Side-chain replacements in a nanobody against a viral glutaredoxin domain

The target was a glutaredoxin domain-containing protein from a viral metagenome, and the sequence used may represent one domain of it. The site lay across a pair of strands, the last helix and the tail beyond it.

Target sequence: MDYLQPMDGIYTIYTRSGCSYCKMVMELLKHENPAVDEVCCDEYIAHSKPQFFQFIKQIAGKEHKTFPVVFLDREFIGGYTETKAFLEYLDTLPKS

Starting nanobody (VHH): EVQLVESGGGLVQAGGSLRLSCVASGILLDNNPNAWYRQPPGNERDWVATIFNRFTLYADSVKGRFTVSRDNAKNTLYLQMNSLEPEDTATYYCWDHKNKIWGQGTLVTVSS

This is the structural model for those sequences.
Amino acid sequence: MDYLQPMDGIYTIYTRSGCSYCKMVMELLKHENPAVDEVCCDEYIAHSKPQFFQFIKQIAGKEHKTFPVVFLDREFIGGYTETKAFLEYLDTLPKS
Amino acid sequence: EVQLVESGGGLVQAGGSLRLSCVASGILLDNNPNAWYRQPPGNERDWVATIFNRFTLYADSVKGRFTVSRDNAKNTLYLQMNSLEPEDTATYYCWDHKNKIWGQGTLVTVSS
Repeated sequence: MDYLQPMDGIYTIYTRSGCSYCKMVMELLKHENPAVDEVCCDEYIAHSKPQFFQFIKQIAGKEHKTFPVVFLDREFIGGYTETKAFLEYLDTLPKS
Repeated sequence: EVQLVESGGGLVQAGGSLRLSCVASGILLDNNPNAWYRQPPGNERDWVATIFNRFTLYADSVKGRFTVSRDNAKNTLYLQMNSLEPEDTATYYCWDHKNKIWGQGTLVTVSS
């Protein structure tokens, strides 16, 4: 199974159907710049949930078995809670 | 019990370099946002640089001259400062965002 990789310079969000936190994180990030790339993982999970999360563990450098899975510039951020905290931290910094 | 201790400050000529260290005890720096701030004499504390996971972010005034890094094995945050200017004179503070803890600061003086 060939999994879509996170991309440089943008948010990459792995989502699944029926995921409320996926919708919430997409809403958080749609108001941010840079761009957002959503990867719907329904087919990945249908093929093999354990194999998909092993892929996530490899690229994240730690185990994360929930949705959403969020990356920025190919670096793992976390799920919804971690992404919200990350954006809130960025808002404390000077904009320039 | 929990503290951040900065070191490496001192007097340096303009154009010179310094490396600051911030050793954490009682907490792990790990993947949390850690930052350097500086307070020039008679001024407010200004943000300098942040490392969060592997992301690094810099104030415009230090981009290309300063590099923030973290060694998780040594539980230490670093700031490599190159091409120092008199305007970089300040007390430099380490910040751990998760625990809301400041270090006590290390003075950097850049002479012209």

Residues were numbered sequentially along each chain, without an antibody numbering scheme. All structures and binding effects were computed predictions, and experiments might show otherwise.

In the starting complex, binder Pro33, Thr50 and His97 surrounded target Tyr89, with Thr50 hydrogen-bonded to it. Binder CDR2 residues 52 to 55 covered target Leu72, Glu75, Phe76 and Phe86, while framework Trp47 and Asp60 met the target's tail. Each mutant was made from, and compared with, the best design so far, called the template.

1. R54I replaced a CDR2 arginine that formed a salt bridge with target Glu75. Our calculations indicated that the replacement was about neutral toward complex formation, and the template was kept. Isoleucine only grazed Glu75, so the salt bridge probably contributed little, as is common for charge pairs near solvent.

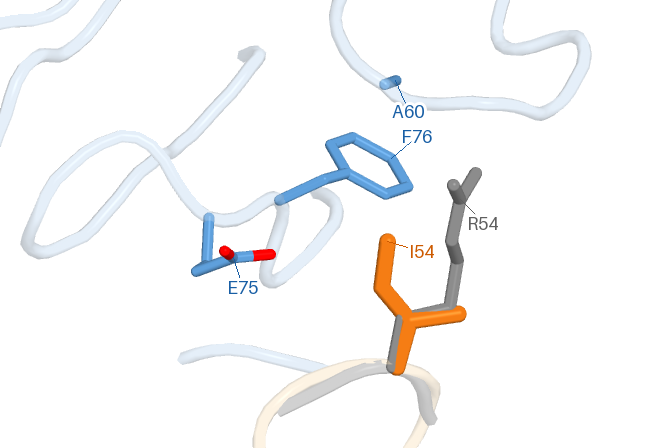
R54I near target Ala60, Glu75 and Phe76, with the old binder overlaid on the new pose (old side chain gray, new orange, target blue). Throughout, dashed lines are the polar contacts of just the one model drawn; the description keeps to bonds found in a majority of the models.

2. P33K and F55L replaced the CDR1 proline resting on target Tyr89 and the CDR2 phenylalanine against target Leu72, Glu75 and Phe86. So edited, the nanobody was predicted to bind far less strongly, and the mutant was dropped. No reliable pose emerged to explain the loss. A lysine charge may have been costly beside an aromatic surface, but the effects of the replacements were not separated.

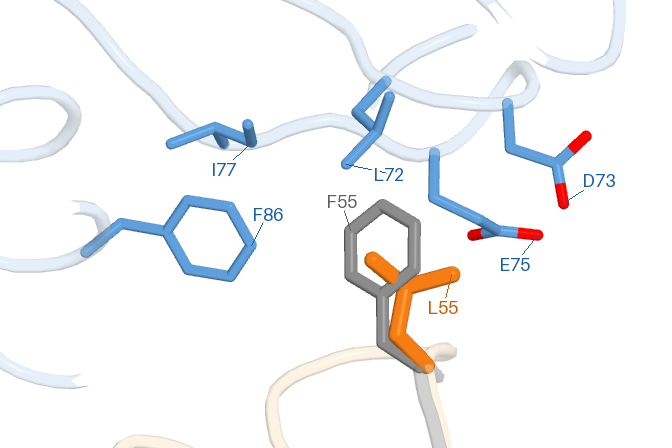
F55L overlaid on the earlier pose, with target Leu72, Glu75, Ile77 and Phe86.

3. F52I and F55D replaced both binder rings touching target Phe86, the second of which also met target Leu72 and Glu75. Once they were made, the modelled interaction was severely undermined, and the template stood. The mutant could not be placed with confidence. Removing aromatic surface while bringing an acid toward Glu75 was a plausible cause.

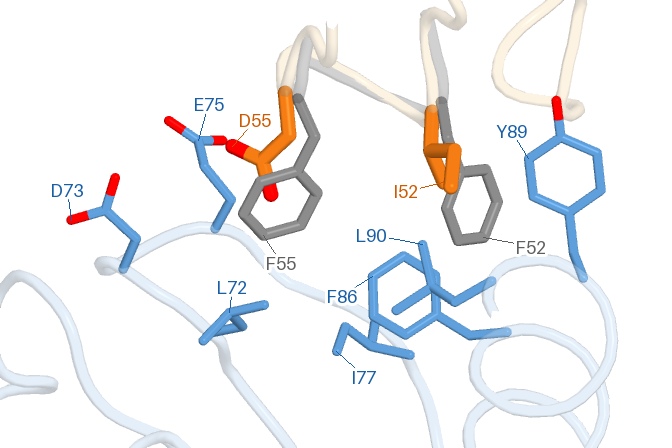
F52I and F55D overlaid on the earlier pose, with target Leu72, Glu75, Ile77 and Phe86.

4. R54M exchanged the arginine paired with target Glu75 for a flexible, uncharged side chain. The calculations showed little effect on complex formation, so Arg54 stayed in the template. Methionine merely brushed target Glu75 and Phe76, again suggesting that the charge was dispensable.

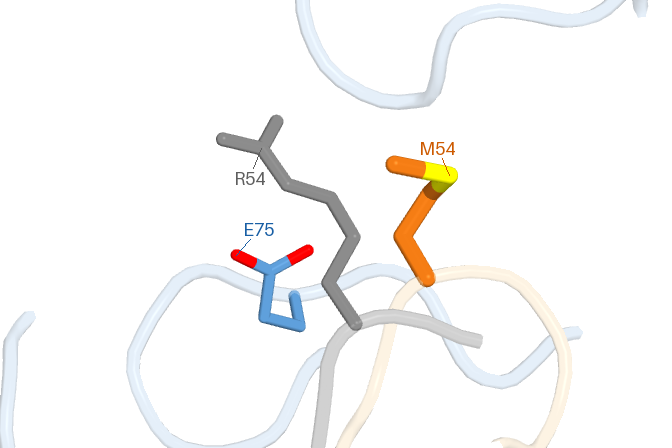
R54M beside target Glu75.

5. P33L and N53F replaced the proline on target Tyr89 and a CDR2 asparagine hydrogen-bonded to the backbone of target Phe76. This mutant was expected to bind about as strongly as the template and was not adopted. Binder Leu33 still met Tyr89, and binder Phe53 lay against target Lys62, Phe76 and Ile77. The added packing may have been offset by loss of the hydrogen bond and of the contact between binder Phe55 and target Phe86.

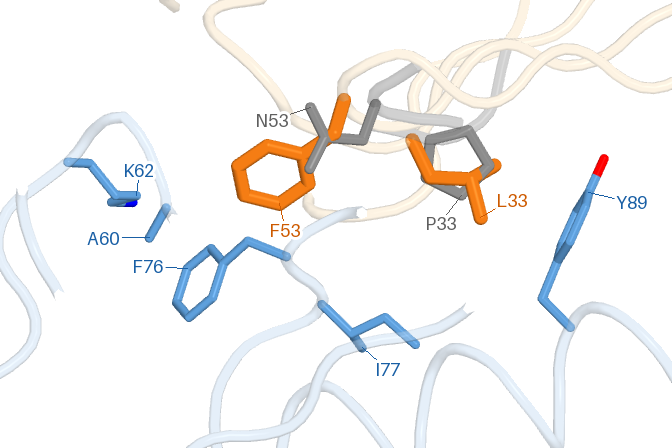
P33L and N53F with target Lys62, Phe76, Ile77 and Tyr89.

6. F55L and H97W replaced the phenylalanine against target Leu72, Glu75 and Phe86 and the CDR3 histidine on target Tyr89. With both made, the predicted interaction was strengthened, and the mutant became the template. Leucine kept the phenylalanine's partners, while tryptophan spread over target Glu88, Tyr89 and Thr92 and hydrogen-bonded to the backbone of target Ala85. Broader coverage of the helix was a possible reason, although the gain belonged to the pair.

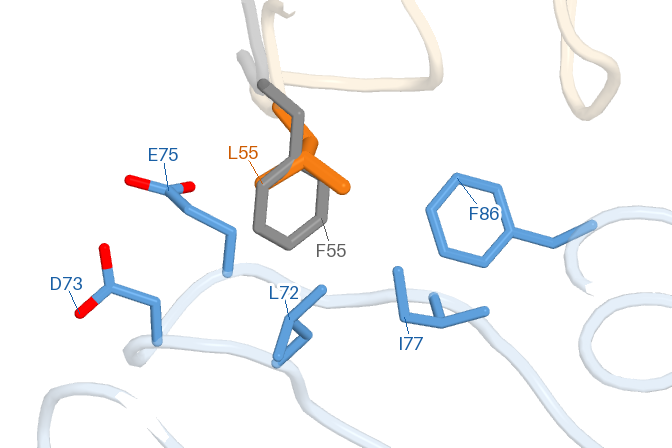
F55L among target Leu72, Glu75, Ile77 and Phe86.

7. P33I put a branched aliphatic residue in place of the proline on target Tyr89. Our calculations indicated that this favored complex formation, and it was carried forward. Isoleucine reached target Phe86 as well as Tyr89, probably burying more of the helix's aromatic face.

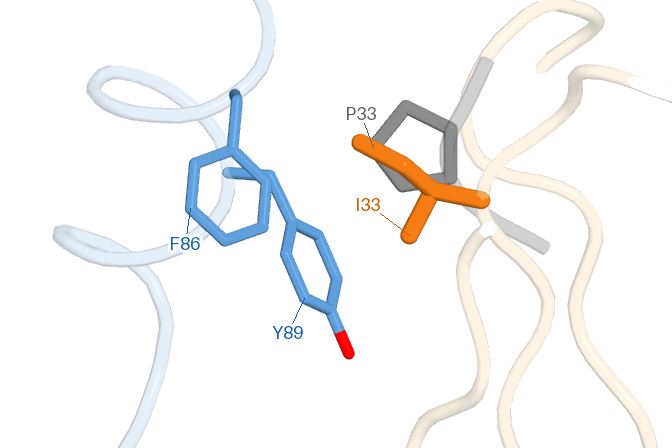
P33I beside target Phe86 and Tyr89.

8. I33G removed the side chain spanning target Phe86 and Tyr89. The edited nanobody was predicted to bind much less strongly, so isoleucine was retained. Glycine scarcely reached Tyr89. Binder Leu57 came against Phe86, but binder Asn31 lost a hydrogen bond to target Lys62, and binder Phe52 and Arg54 lost their packing against target Ile77 and Glu75, respectively. A cavity and a looser CDR1 may have unsettled the wider interface.

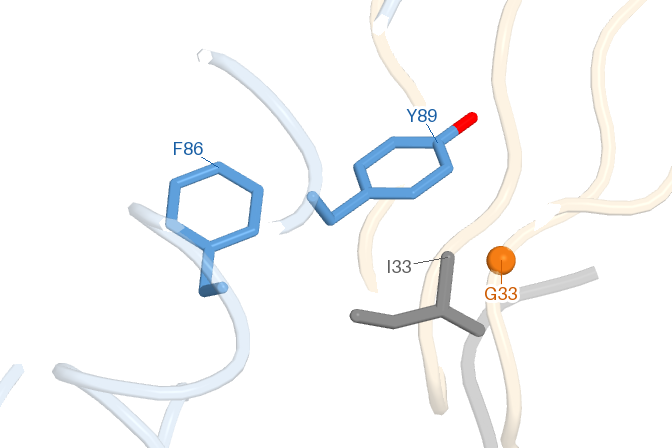
I33G beside target Phe86 and Tyr89.

9. W97F substituted a smaller ring for the indole lying on target Glu88, Tyr89 and Thr92. After this replacement, the computed interaction was essentially preserved, and the template was unchanged. Phenylalanine held Glu88 and Tyr89 without Thr92, suggesting that the threonine contact mattered little.

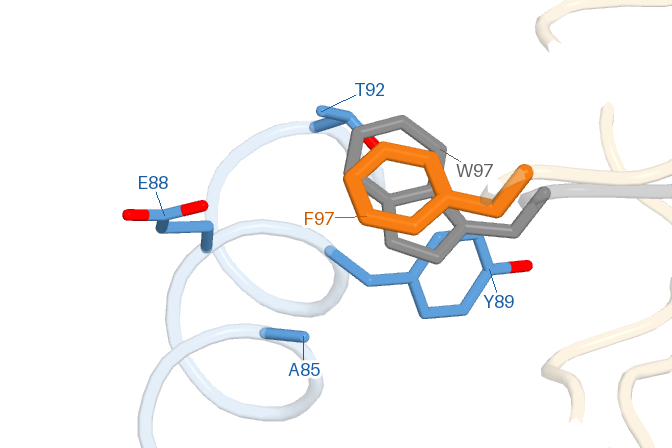
W97F with target Ala85, Glu88, Tyr89 and Thr92.

10. W97Q exchanged the same indole on the target helix for a polar amide. By calculation, this disfavored complex formation, and tryptophan stayed. Glutamine touched only target Tyr89, so this position appeared to need a broad ring that also covered target Glu88.

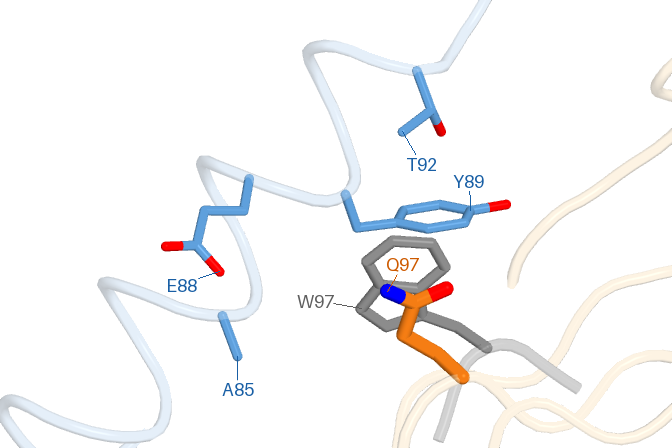
W97Q with target Ala85, Glu88, Tyr89 and Thr92.

11. N53H replaced the asparagine bonded to the backbone of target Phe76. The mutant was predicted to bind more strongly and became the template. Histidine lay against target Lys62, Phe76 and Ile77 and hydrogen-bonded to Lys62 and the Ile77 backbone. Binder Asp30 gained a salt bridge to Lys62, while binder Arg54 ceased packing against target Glu75. The imidazole probably suited this partly polar patch by combining ring packing with hydrogen bonding, which neither asparagine nor phenylalanine could do.

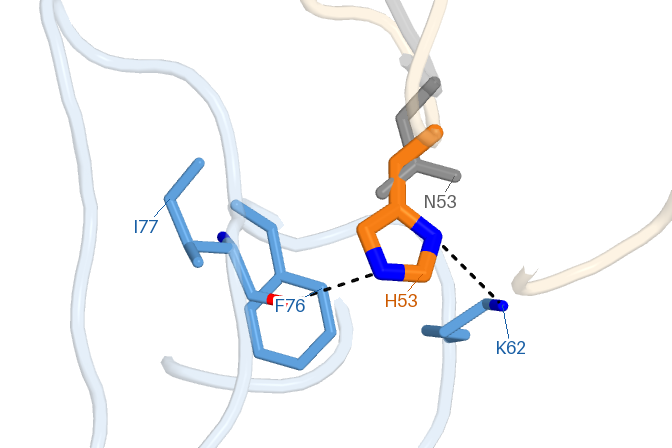
N53H with target Lys62, Phe76 and Ile77.

12. I33F enlarged the residue on target Phe86 and Tyr89, and L55V shortened the one now on target Glu75 and Phe86. Once both were made, the modelled interaction was greatly undermined, and neither was kept. The new residues retained those partners, and phenylalanine added target Ala85. However, binder Phe52 left Phe86, and binder His53 lost its hydrogen bond to target Lys62 and its packing against target Ile77. The bulkier ring may have displaced CDR2.

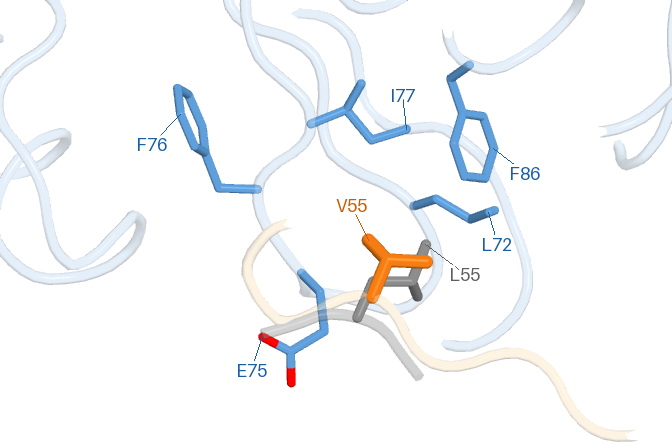
L55V with target Leu72, Glu75, Phe76, Ile77 and Phe86.

13. H53G and W97Y replaced the histidine on target Lys62, Phe76 and Ile77 and the tryptophan on target Glu88, Tyr89 and Thr92. Our calculations indicated that the pair disfavored complex formation, and the template stood. Glycine made no lasting contact, tyrosine met only Tyr89, and binder Asp30 lost its salt bridge to Lys62. Either replacement could have been responsible.

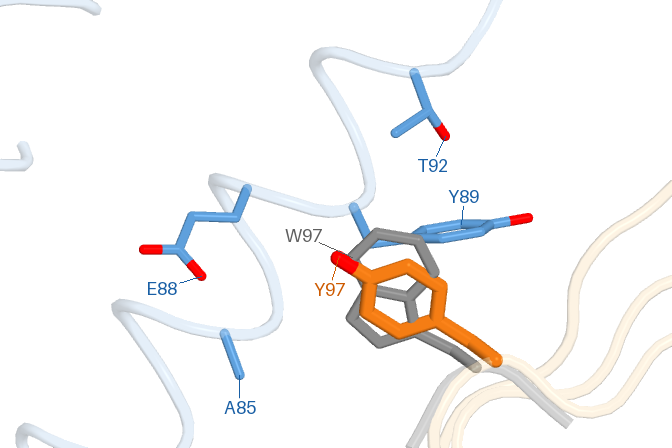
W97Y with target Ala85, Glu88, Tyr89 and Thr92.

14. L55V alone shortened the leucine against target Glu75 and Phe86. So edited, the nanobody was expected to bind less strongly, and leucine was retained. Valine kept Glu75, against which binder Arg54 also settled, but apparently lacked the reach for Phe86. The loss was smaller than in mutant 12, implying that I33F had done additional harm there.

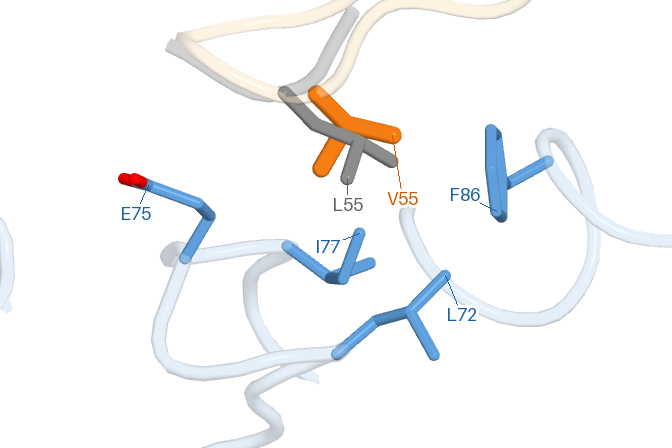
L55V with target Leu72, Glu75, Ile77 and Phe86.

15. D30E lengthened the CDR1 acid paired with target Lys62, and N32D altered a residue without a stable target partner. With these made, the predicted interaction remained about that of the template, which was kept. Neither new residue engaged the target steadily, so this salt bridge also seemed expendable.

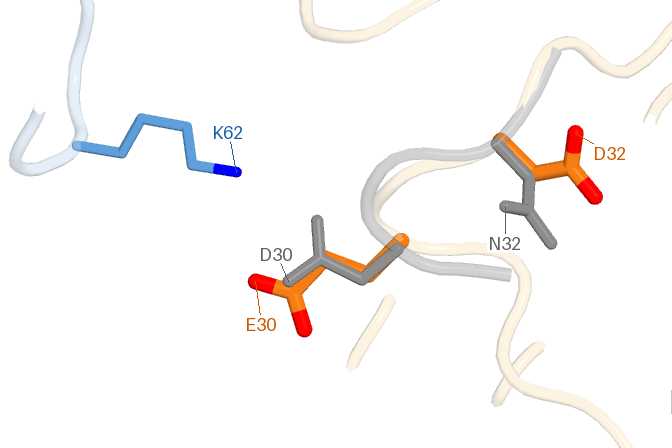
D30E and N32D near target Lys62.

16. L28T changed a CDR1 leucine that had no persistent target contact, and N31D changed the asparagine hydrogen-bonded to target Lys62. The pair was calculated to be roughly neutral toward complex formation and was not adopted. Threonine remained unengaged. Binder Asp31 formed a salt bridge with Lys62, but binder Asp30 and His53 lost their bonds to it, suggesting that the lysine had simply traded partners.

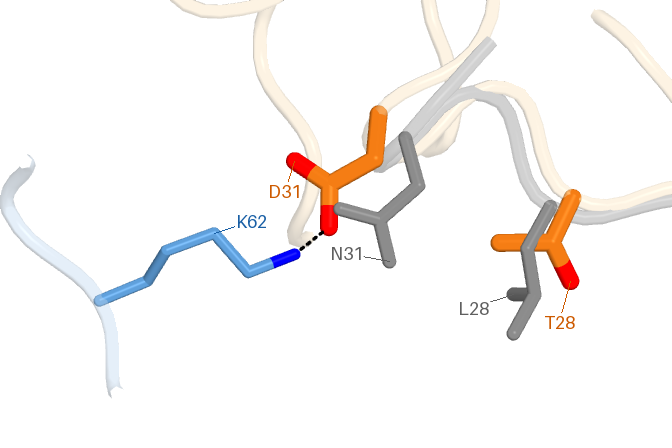
L28T and N31D near target Lys62.

17. F52R replaced the ring against target Ile77 and Phe86, and L57I altered a CDR2 leucine that skimmed target Leu90 and Leu93. The mutant was predicted to bind far less strongly and was discarded. Isoleucine made the same faint contacts, while arginine left Phe86, met target Glu82 and hydrogen-bonded to the Ile77 backbone. Binder His53 lost its bonds to that backbone and to target Lys62, and binder Asp30 lost its salt bridge. A charge intruding on a hydrophobic patch was a likely cause, although F52R was not tested alone.

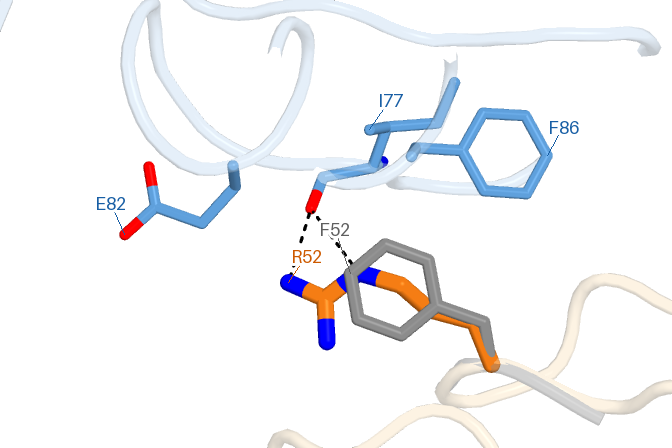
F52R with target Ile77, Glu82 and Phe86.

The best design was mutant 11, which carried P33I, N53H, F55L and H97W. It was predicted to bind far better than the starting nanobody, and its interface was modelled with confidence.

Final nanobody: EVQLVESGGGLVQAGGSLRLSCVASGILLDNNINAWYRQPPGNERDWVATIFHRLTLYADSVKGRFTVSRDNAKNTLYLQMNSLEPEDTATYYCWDWKNKIWGQGTLVTVSS

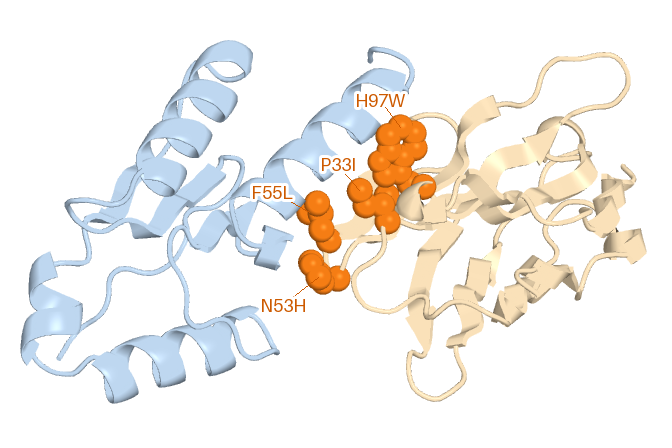
The final complex, with the target pale blue, the binder pale orange and the side chains that differ from the start as orange spheres.

Overall, the predictions favored a close hydrophobic fit around target Phe86 and Tyr89. On the binder, this meant a medium-sized aliphatic residue, isoleucine, at position 33, phenylalanine retained at 52, the reach of leucine at 55, and tryptophan or phenylalanine at 97. At binder position 53 they favored histidine, a ring able to hydrogen-bond to target Lys62 and the neighboring strand. Binder Trp47 and Thr50 also contacted the target but were never varied, and removing or rearranging the salt bridges of binder positions 30, 31 and 54 changed little. The predictions disfavored glycine at 33, valine at 55 and glutamine at 97. On the less direct evidence of paired replacements, they also argued against phenylalanine at 33, glycine at 53, and charged residues at 33, 52 or 55.